The starting design is a nanobody that sits against a family 18 glycosyl hydrolase from Alistipes, or possibly one domain of that enzyme.

Target: MIMGNLGDHTGAGFANLTAAQIGTYTDDLVAYDNIVDGYDFDDEWAEYGTRGYPYANSTSYSNMIIALAGKTNKSISVFDWGNTGTLSSTAISHLDWGCQGSLNGYGFNSSFAASKYLPLFVNLTSPLSDTAIRSRTTQAKNADARGICFFNLPMSPYRLSSFNAAAQAFGETVTHTGTTYTKDYGN

Starting nanobody: QVQLVESGGGVVQAGGSLRLSCAASGSFFTIIKMAWYRQAPGNVRRLVAAIRFDGDVTNYEDSVRGRFTISRDNAENTVSLQMNSLKPEDTAIYYCNVRYENTRTGFIVYSWGQGTQVTVSS

Predicted starting complex, target first:
């Protein structure tokens, strides 16, 4: 999966694109189609209207999603933060899911069907209690949510109890081998 | 293990029509989205049209909009592409692609057909 965040303090993001940029960027993204299972949009920290870039508009984010959906059969999703409030119903109809954007937050976005939304966003650097994770996962399950999201898994401590708390909503257990992995690419 | 069977390709004069079909078969699967791609010699494979099986959402490449119509049959797990007003630049190998859920595991899987040649003579 390619996670997109164009606007990390640059002035540029999904909400200030031209039609030409949308064409070029979606072509560039789908060059990776044979490597990825999907594309996730994360509109954070853009600082629209700075560094010579346009202010945010109400159309280009939707147009980017729609254009990408016309170029790939792969999944498309959003992190529900930033300018997702501008997304048209047409753009949302092309999305496979949306994910709650507030750290340790719980809640649905009514623009999405419940079965296309992840209402729980657990920050594994500083997680909710195991009881809260189990309770919110049960609530999500009973609401027919798409799933839940975990964010920012640390190398230590490994958050086995947090994963087990979620699994307990389904009567399941997560196990871990104790194996430590190092990254296997350069530098 | 979903298998795709494509049919309907061939040679046709400019201005003519063809209908492509792609049927998915196997066990324990639910189709999410199917698409037709095409690849002309020397070019990358590009999406032509797509249709979601979980809703009434379609997409078309700009150059085929108004000429091509994608449709589905959920009972037969089949997607079709009606291609009208064909042009020489529509000449390509057309590939069916399916995104499905394995209903036993919940995993999302992608499969390609073998391709069917469409040749439009001027």
């Amino acid at each position: 999966m390619i996670m997109g965040n164009l606007g990390d303090h640059t002035g540029a993001g999904f909400a200030n694109l031209t039609a030409a940029q949308i064409g070029t960027y979606t072509d560039d993204l789908v060059a990776y189609d044979n490597i990825v299972d999907g594309y996730d949009f994360d509109d954070e920290w853009a600082e629209y209207g700075t560094r010579g870039y346009p202010y945010a508009n109400s159309t280009s984010y939707s147009n980017m999603i729609i254009a990408l959906a016309g170029k790939t059969n792969k999944s498309i999703s959003v992190f529900d933060w930033g300018n997702t409030g501008t997304l048209s119903s047409t753009a949302i109809s092309h999305l496979d899911w949306g994910c709650q954007g507030s750290l340790n937050g719980y809640g649905f976005n009514s623009s999405f069907a419940a079965s296309k939304y992840l209402p729980l966003f657990v920050n594994l650097t500083s997680p909710l209690s195991d009881t809260a994770i189990r309770s919110r996962t049960t609530q999500a399950k009973n609401a027919d949510a798409r799933g839940i999201c975990f964010f920012n898994l640390p190398m230590s401590p490994y958050r086995l109890s947090s994963f087990n708390a979620a699994a307990q909503a389904f009567g399941e257990t997560v196990t871990h081998t104790g194996t430590t992995y190092t990254k296997d690419y350069g530098n | 293990q979903v298998q795709l069977v494509e049919s309907g390709g061939g040679v046709v004069q400019a201005g003519g029509s063809l209908r492509l079909s792609c049927a998915a078969s196997g066990s324990f699967f639910t189709i999410i989205k199917m698409a037709w791609y095409r690849q002309a010699p020397g070019n990358v494979r590009r999406l032509v049209a797509a249709i979601r099986f979980d809703g009434d959402v379609t997409n078309y490449e700009d150059s085929v909009r108004g000429r091509f119509t994608i449709s589905r049959d959920n009972a037969e797990n089949t997607v079709s592409l009606q291609m009208n007003s064909l042009k020489p630049e529509d000449t390509a190998i057309y590939y069916c692609n399916v995104r499905y859920e394995n209903t036993r595991t919940g995993f999302i899987v992608y499969s390609w057909g073998q391709g069917t040649q469409v040749t439009v003579s001027s």

Residues are numbered sequentially along each chain, without an antibody numbering scheme. All structures and outcomes here are computed predictions, and none is a laboratory measurement.

The nanobody gathers around the target's T72–K74 loop. Binder K33 (CDR1) hydrogen-bonds to the T72 backbone, while framework Y37 and CDR3 residues N97 and R99 bond to N73. Binder R52 (CDR2) and R99 form salt bridges with target D96, and CDR2 also covers the helical residues A69, G70, S93 and H94. Each round is compared with the baseline, the best design so far.

## Round 1: E101R

E101R is predicted to be neutral. Neither glutamate nor arginine makes lasting contact with the target from this CDR3 position, which probably explains why reversing the charge matters so little. The starting design remains the baseline.

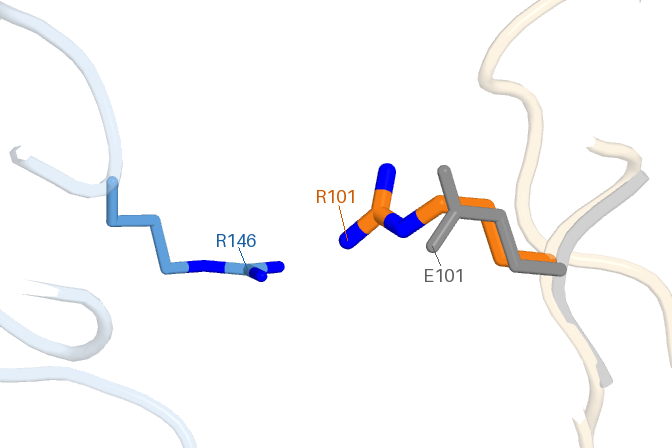
E101R near target R146, with the old side chain in gray, the new one in orange and the target in blue. Dashes in these pictures mark polar contacts in a single prediction; the text counts only contacts that most of the models share.

## Round 2: N59Y

N59Y is predicted to weaken binding greatly. In CDR2, N59 lies against target A69 and G70 and hydrogen-bonds to H94. With tyrosine, no reliable binding arrangement emerges. A small amide can fit close to a helix, whereas an aromatic ring may lack room. N59 stays.

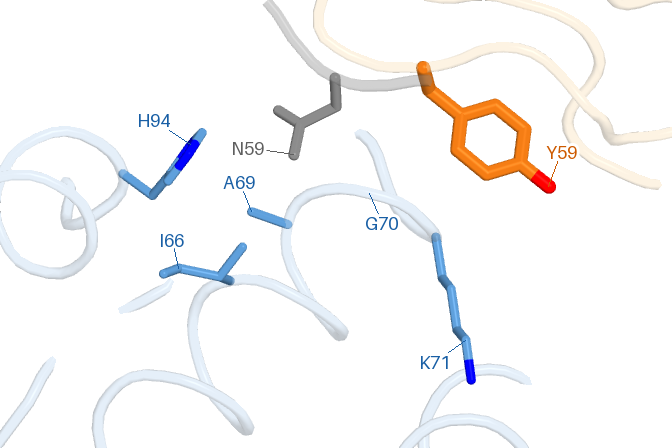
N59Y with target I66, A69, G70, K71 and H94.

## Round 3: I32L+K33F+M34V

I32L+K33F+M34V is predicted to be strongly deleterious, and the nanobody's placement becomes uncertain. Within CDR1, I32 and M34 only graze the target, but K33 bonds to the T72 backbone and rests against N73. Phenylalanine cannot donate that bond, making K33F the likeliest cause, though it is not isolated. The set is dropped.

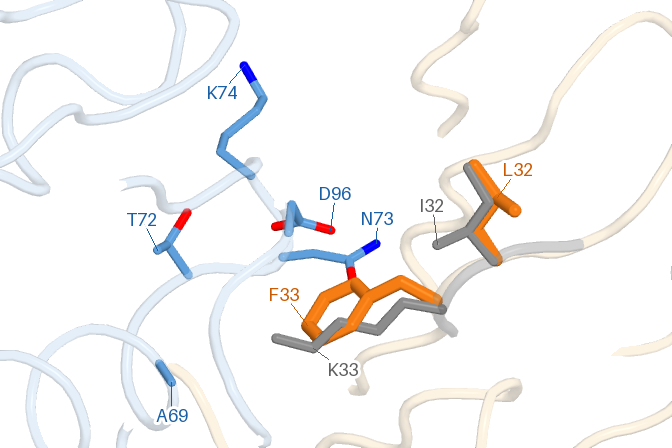
K33F and I32L laid onto the baseline pose, with target A69, T72, N73, K74 and D96.

## Round 4: R52Y+V98Y+Y110G

R52Y+V98Y+Y110G is predicted to weaken binding. Binder Y52 touches and hydrogen-bonds to target H94, but gives up arginine's salt bridge with D96. G110 loses tyrosine's contact with target K74 and its bonds to the D37 and S75 backbone. Position 98 stays marginal.

The nanobody shifts: its Y37 gains a bond to target D33, N97 and R99 engage N73 further, and V57 leaves S93 and H94. The gains apparently fail to cover the losses, and the baseline holds.

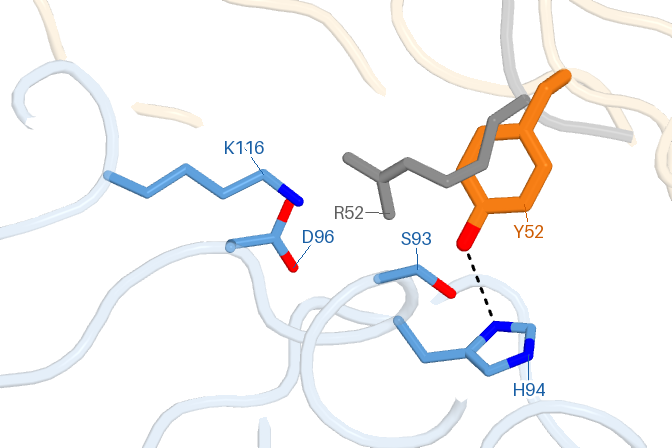
R52Y with target S93, H94, D96 and K116.

## Round 5: R99K

R99K is predicted to weaken binding sharply, leaving no dependable model of the complex. Binder R99 bonds to the target's N73 backbone, touches S75 and pairs with D96. Lysine keeps the charge, so charge alone seems insufficient. Arginine's broad guanidinium group can probably span partners that lysine's single amine cannot. R99 is retained.

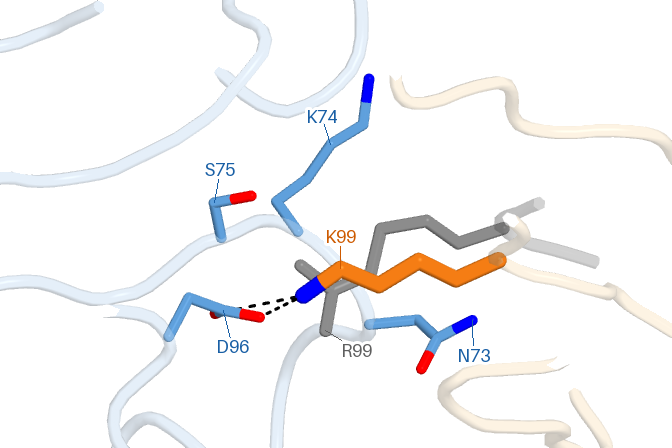
R99K with target N73, K74, S75 and D96.

## Round 6: I32R

I32R is predicted to be highly deleterious. The binder's isoleucine only brushes target D96. Arginine instead brings a positive charge close to target R146, and binder R99 loses its bond to the N73 backbone. Repulsion and the disturbed bond plausibly both contribute. I32 stays.

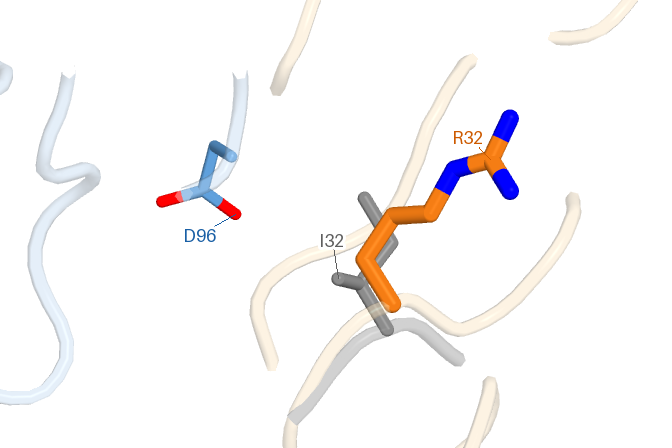
I32R beside target D96.

## Round 7: R52L+D54S+V98K

R52L+D54S+V98K is predicted to weaken binding severely, and the variant cannot be placed with confidence. Leucine cannot replace the salt bridge from binder R52 to target D96. Serine removes a negative charge near target K116, and lysine adds a positive one at a position that skims N73. Their separate costs are unknown, and none is kept.

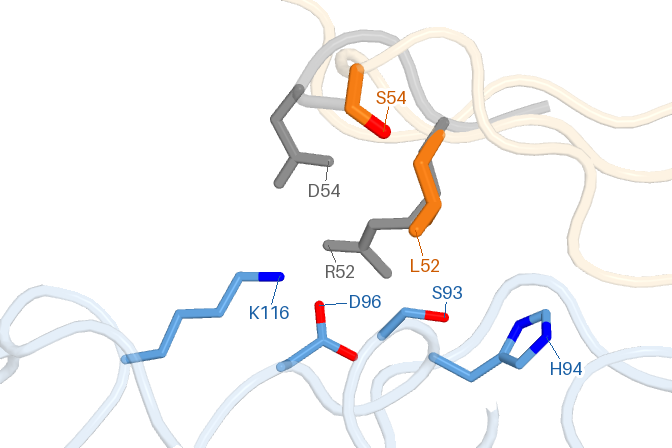
R52L and D54S laid onto the baseline pose, with target S93, H94, D96 and K116.

## Round 8: E101R+G106F+Y110N

E101R+G106F+Y110N is predicted to strengthen binding. Of these CDR3 residues, R101 and F106 make no persistent target contact. N110 still lies against target K74, but bonds to the N73 backbone where tyrosine reached those of D37 and S75. Binder N97 adds a bond from its own backbone to N73, and R99 settles against N73.

Asparagine may let CDR3 close in while still holding the loop, which glycine did not hold in round 4. Y110N is not tested alone, however, and G106F could act indirectly. All three replacements enter the baseline.

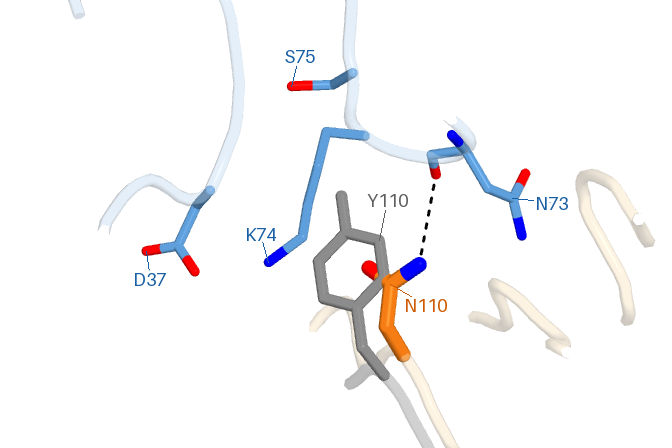
Y110N with target D37, N73, K74 and S75.

## Round 9: D54S

D54S is predicted to be strongly deleterious, with no trustworthy pose remaining. Binder D54 has only a glancing contact with target K116, which hardly explains so large an effect. Its negative charge may offset the repulsion between binder R52 and K116, or it may help shape CDR2. D54 stays, and its loss alone could account for round 7.

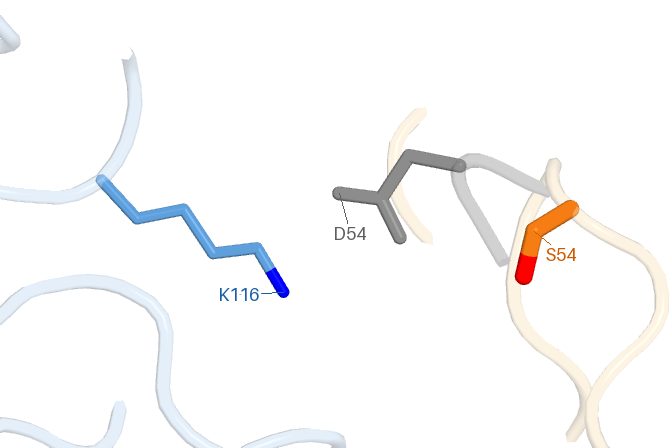
D54S laid onto the baseline pose, with target K116.

## Round 10: G55N

G55N is predicted to be beneficial. Glycine makes no regular contact here, whereas asparagine hydrogen-bonds to the target's S93 backbone. Neighboring binder D54 now forms a salt bridge with target K116, although V57 loses touch with S93. The added amide seems to secure this edge of CDR2, and N55 joins the baseline.

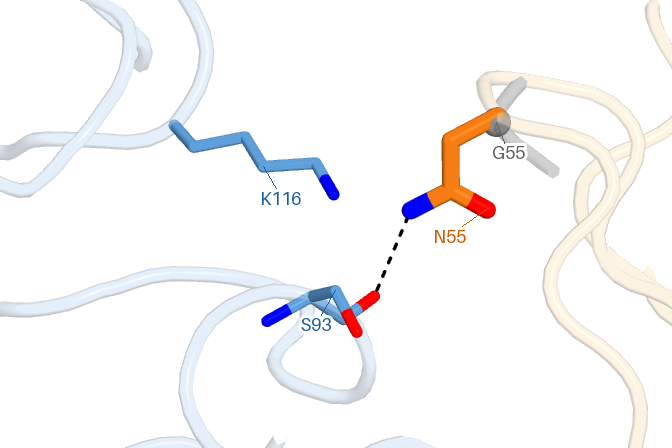
G55N with target S93 and K116.

## Round 11: A35I+R52G+R99L

A35I+R52G+R99L is predicted to weaken binding drastically, and no convincing pose is found. The binder loses both arginines that pair with target D96, along with their bonds to the H94 and N73 backbone. Isoleucine may also crowd target N73 where alanine fits. The blame cannot be divided, and the baseline is unchanged.

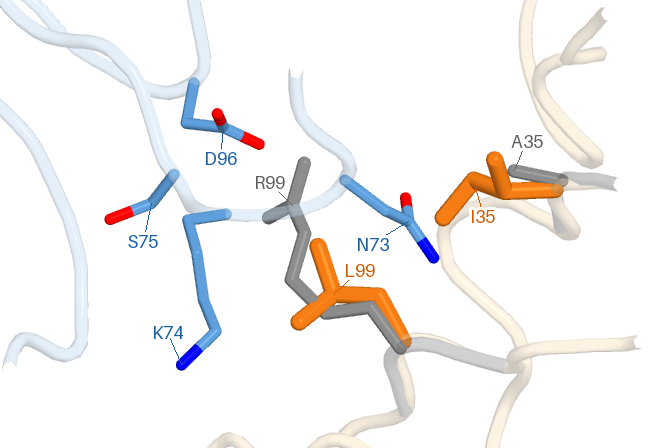
R99L and A35I laid onto the baseline pose, with target N73, K74, S75 and D96.

## Round 12: D54S+N55I+N97W

D54S+N55I+N97W is predicted to be very deleterious, leaving the arrangement unresolved. Serine cannot form the salt bridge to target K116, isoleucine cannot make asparagine's bond to S93, and tryptophan puts a bulky ring where an amide bonds to N73. Since D54S is already costly alone, little can be concluded about the others. All are discarded.

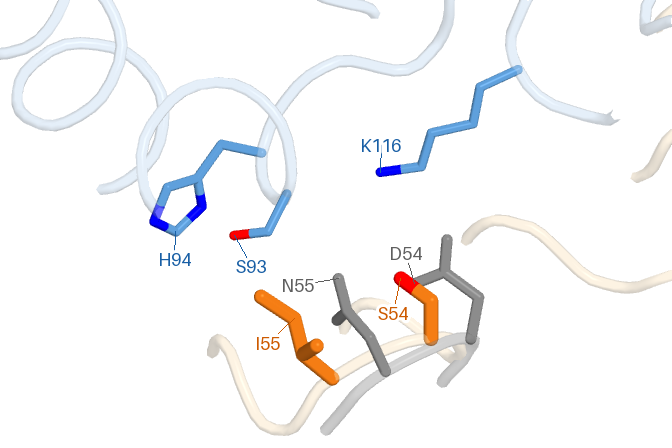
N55I and D54S with target S93, H94 and K116.

## Round 13: V57A

V57A is predicted to leave binding about the same. In CDR2, valine touches target H94, while alanine touches S93. Binder R52 comes to rest against H94 but loses its bond to that backbone. These small exchanges appear to balance, and the baseline keeps V57.

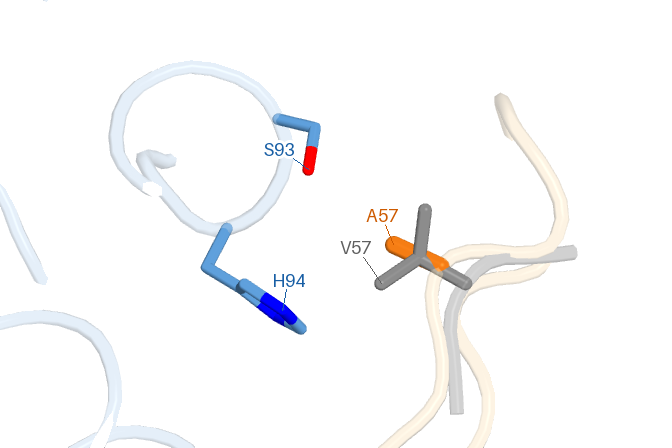
V57A with target S93 and H94.

## Round 14: K33S+M34S+D54Q

K33S+M34S+D54Q is predicted to weaken binding greatly, and the nanobody finds no well-defined position. Baseline K33 bonds to the backbone of target A69 and T72, probably beyond serine's reach. Glutamine lacks the charge to pair with target K116. M34 hardly meets the target, though replacing it could disturb the nanobody's core. No single cause is isolated, and the set is dropped.

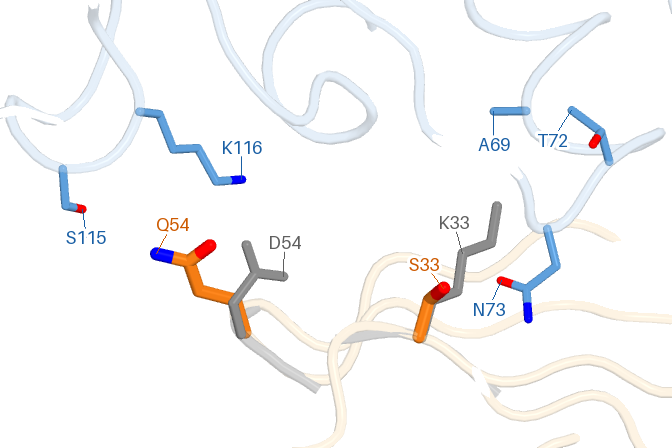
K33S and D54Q laid onto the baseline pose, with target A69, T72, N73, S115 and K116.

## Round 15: I32K+N97L+R99Y

I32K+N97L+R99Y is predicted to be severely deleterious, without a credible pose. Leucine removes the binder's side-chain bond from N97 to target N73, and tyrosine forfeits R99's salt bridge to D96. Lysine at 32 may meet the repulsion suggested in round 6. Any of these could contribute, and the baseline stands.

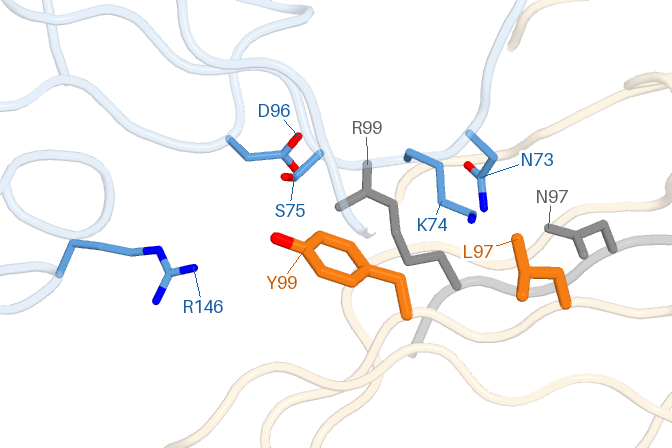
R99Y and N97L with target N73, K74, S75, D96 and R146.

## What this target wants

The best design carries G55N+E101R+G106F+Y110N. It has a confidently modelled interface and is predicted to bind far better than the start.

Final nanobody: QVQLVESGGGVVQAGGSLRLSCAASGSFFTIIKMAWYRQAPGNVRRLVAAIRFDNDVTNYEDSVRGRFTISRDNAENTVSLQMNSLKPEDTAIYYCNVRYRNTRTFFIVNSWGQGTQVTVSS

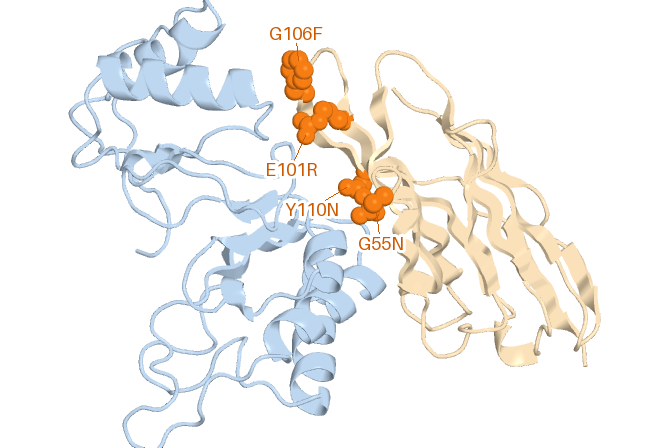
The final complex, with the target in pale blue, the binder in pale orange and the changed side chains as orange spheres.

The predictions favor surrounding target N73 and its loop with hydrogen-bonding groups, supplied by binder K33, Y37, N97, R99 and N110, with A35 and L47 fitting alongside. Target D96 is best met by arginines at binder 52 and 99. In CDR2, the predictions favor aspartate at 54 facing target K116, asparagine at 55 for the S93 backbone, and compact asparagine at 59 against A69, G70 and H94. Binder 57 accepts valine or alanine, and 101 accepts either charge, even with R101 near target R146.

Single replacements argue most clearly against lysine at 99, tyrosine at 59, serine at 54 and arginine at 32. The case for preserving K33, A35, R52 and N97 is less direct, resting on their contacts and on combined replacements. Overall, the predictions favor keeping the charge pairs intact and adding small polar side chains that reach the target's exposed backbone.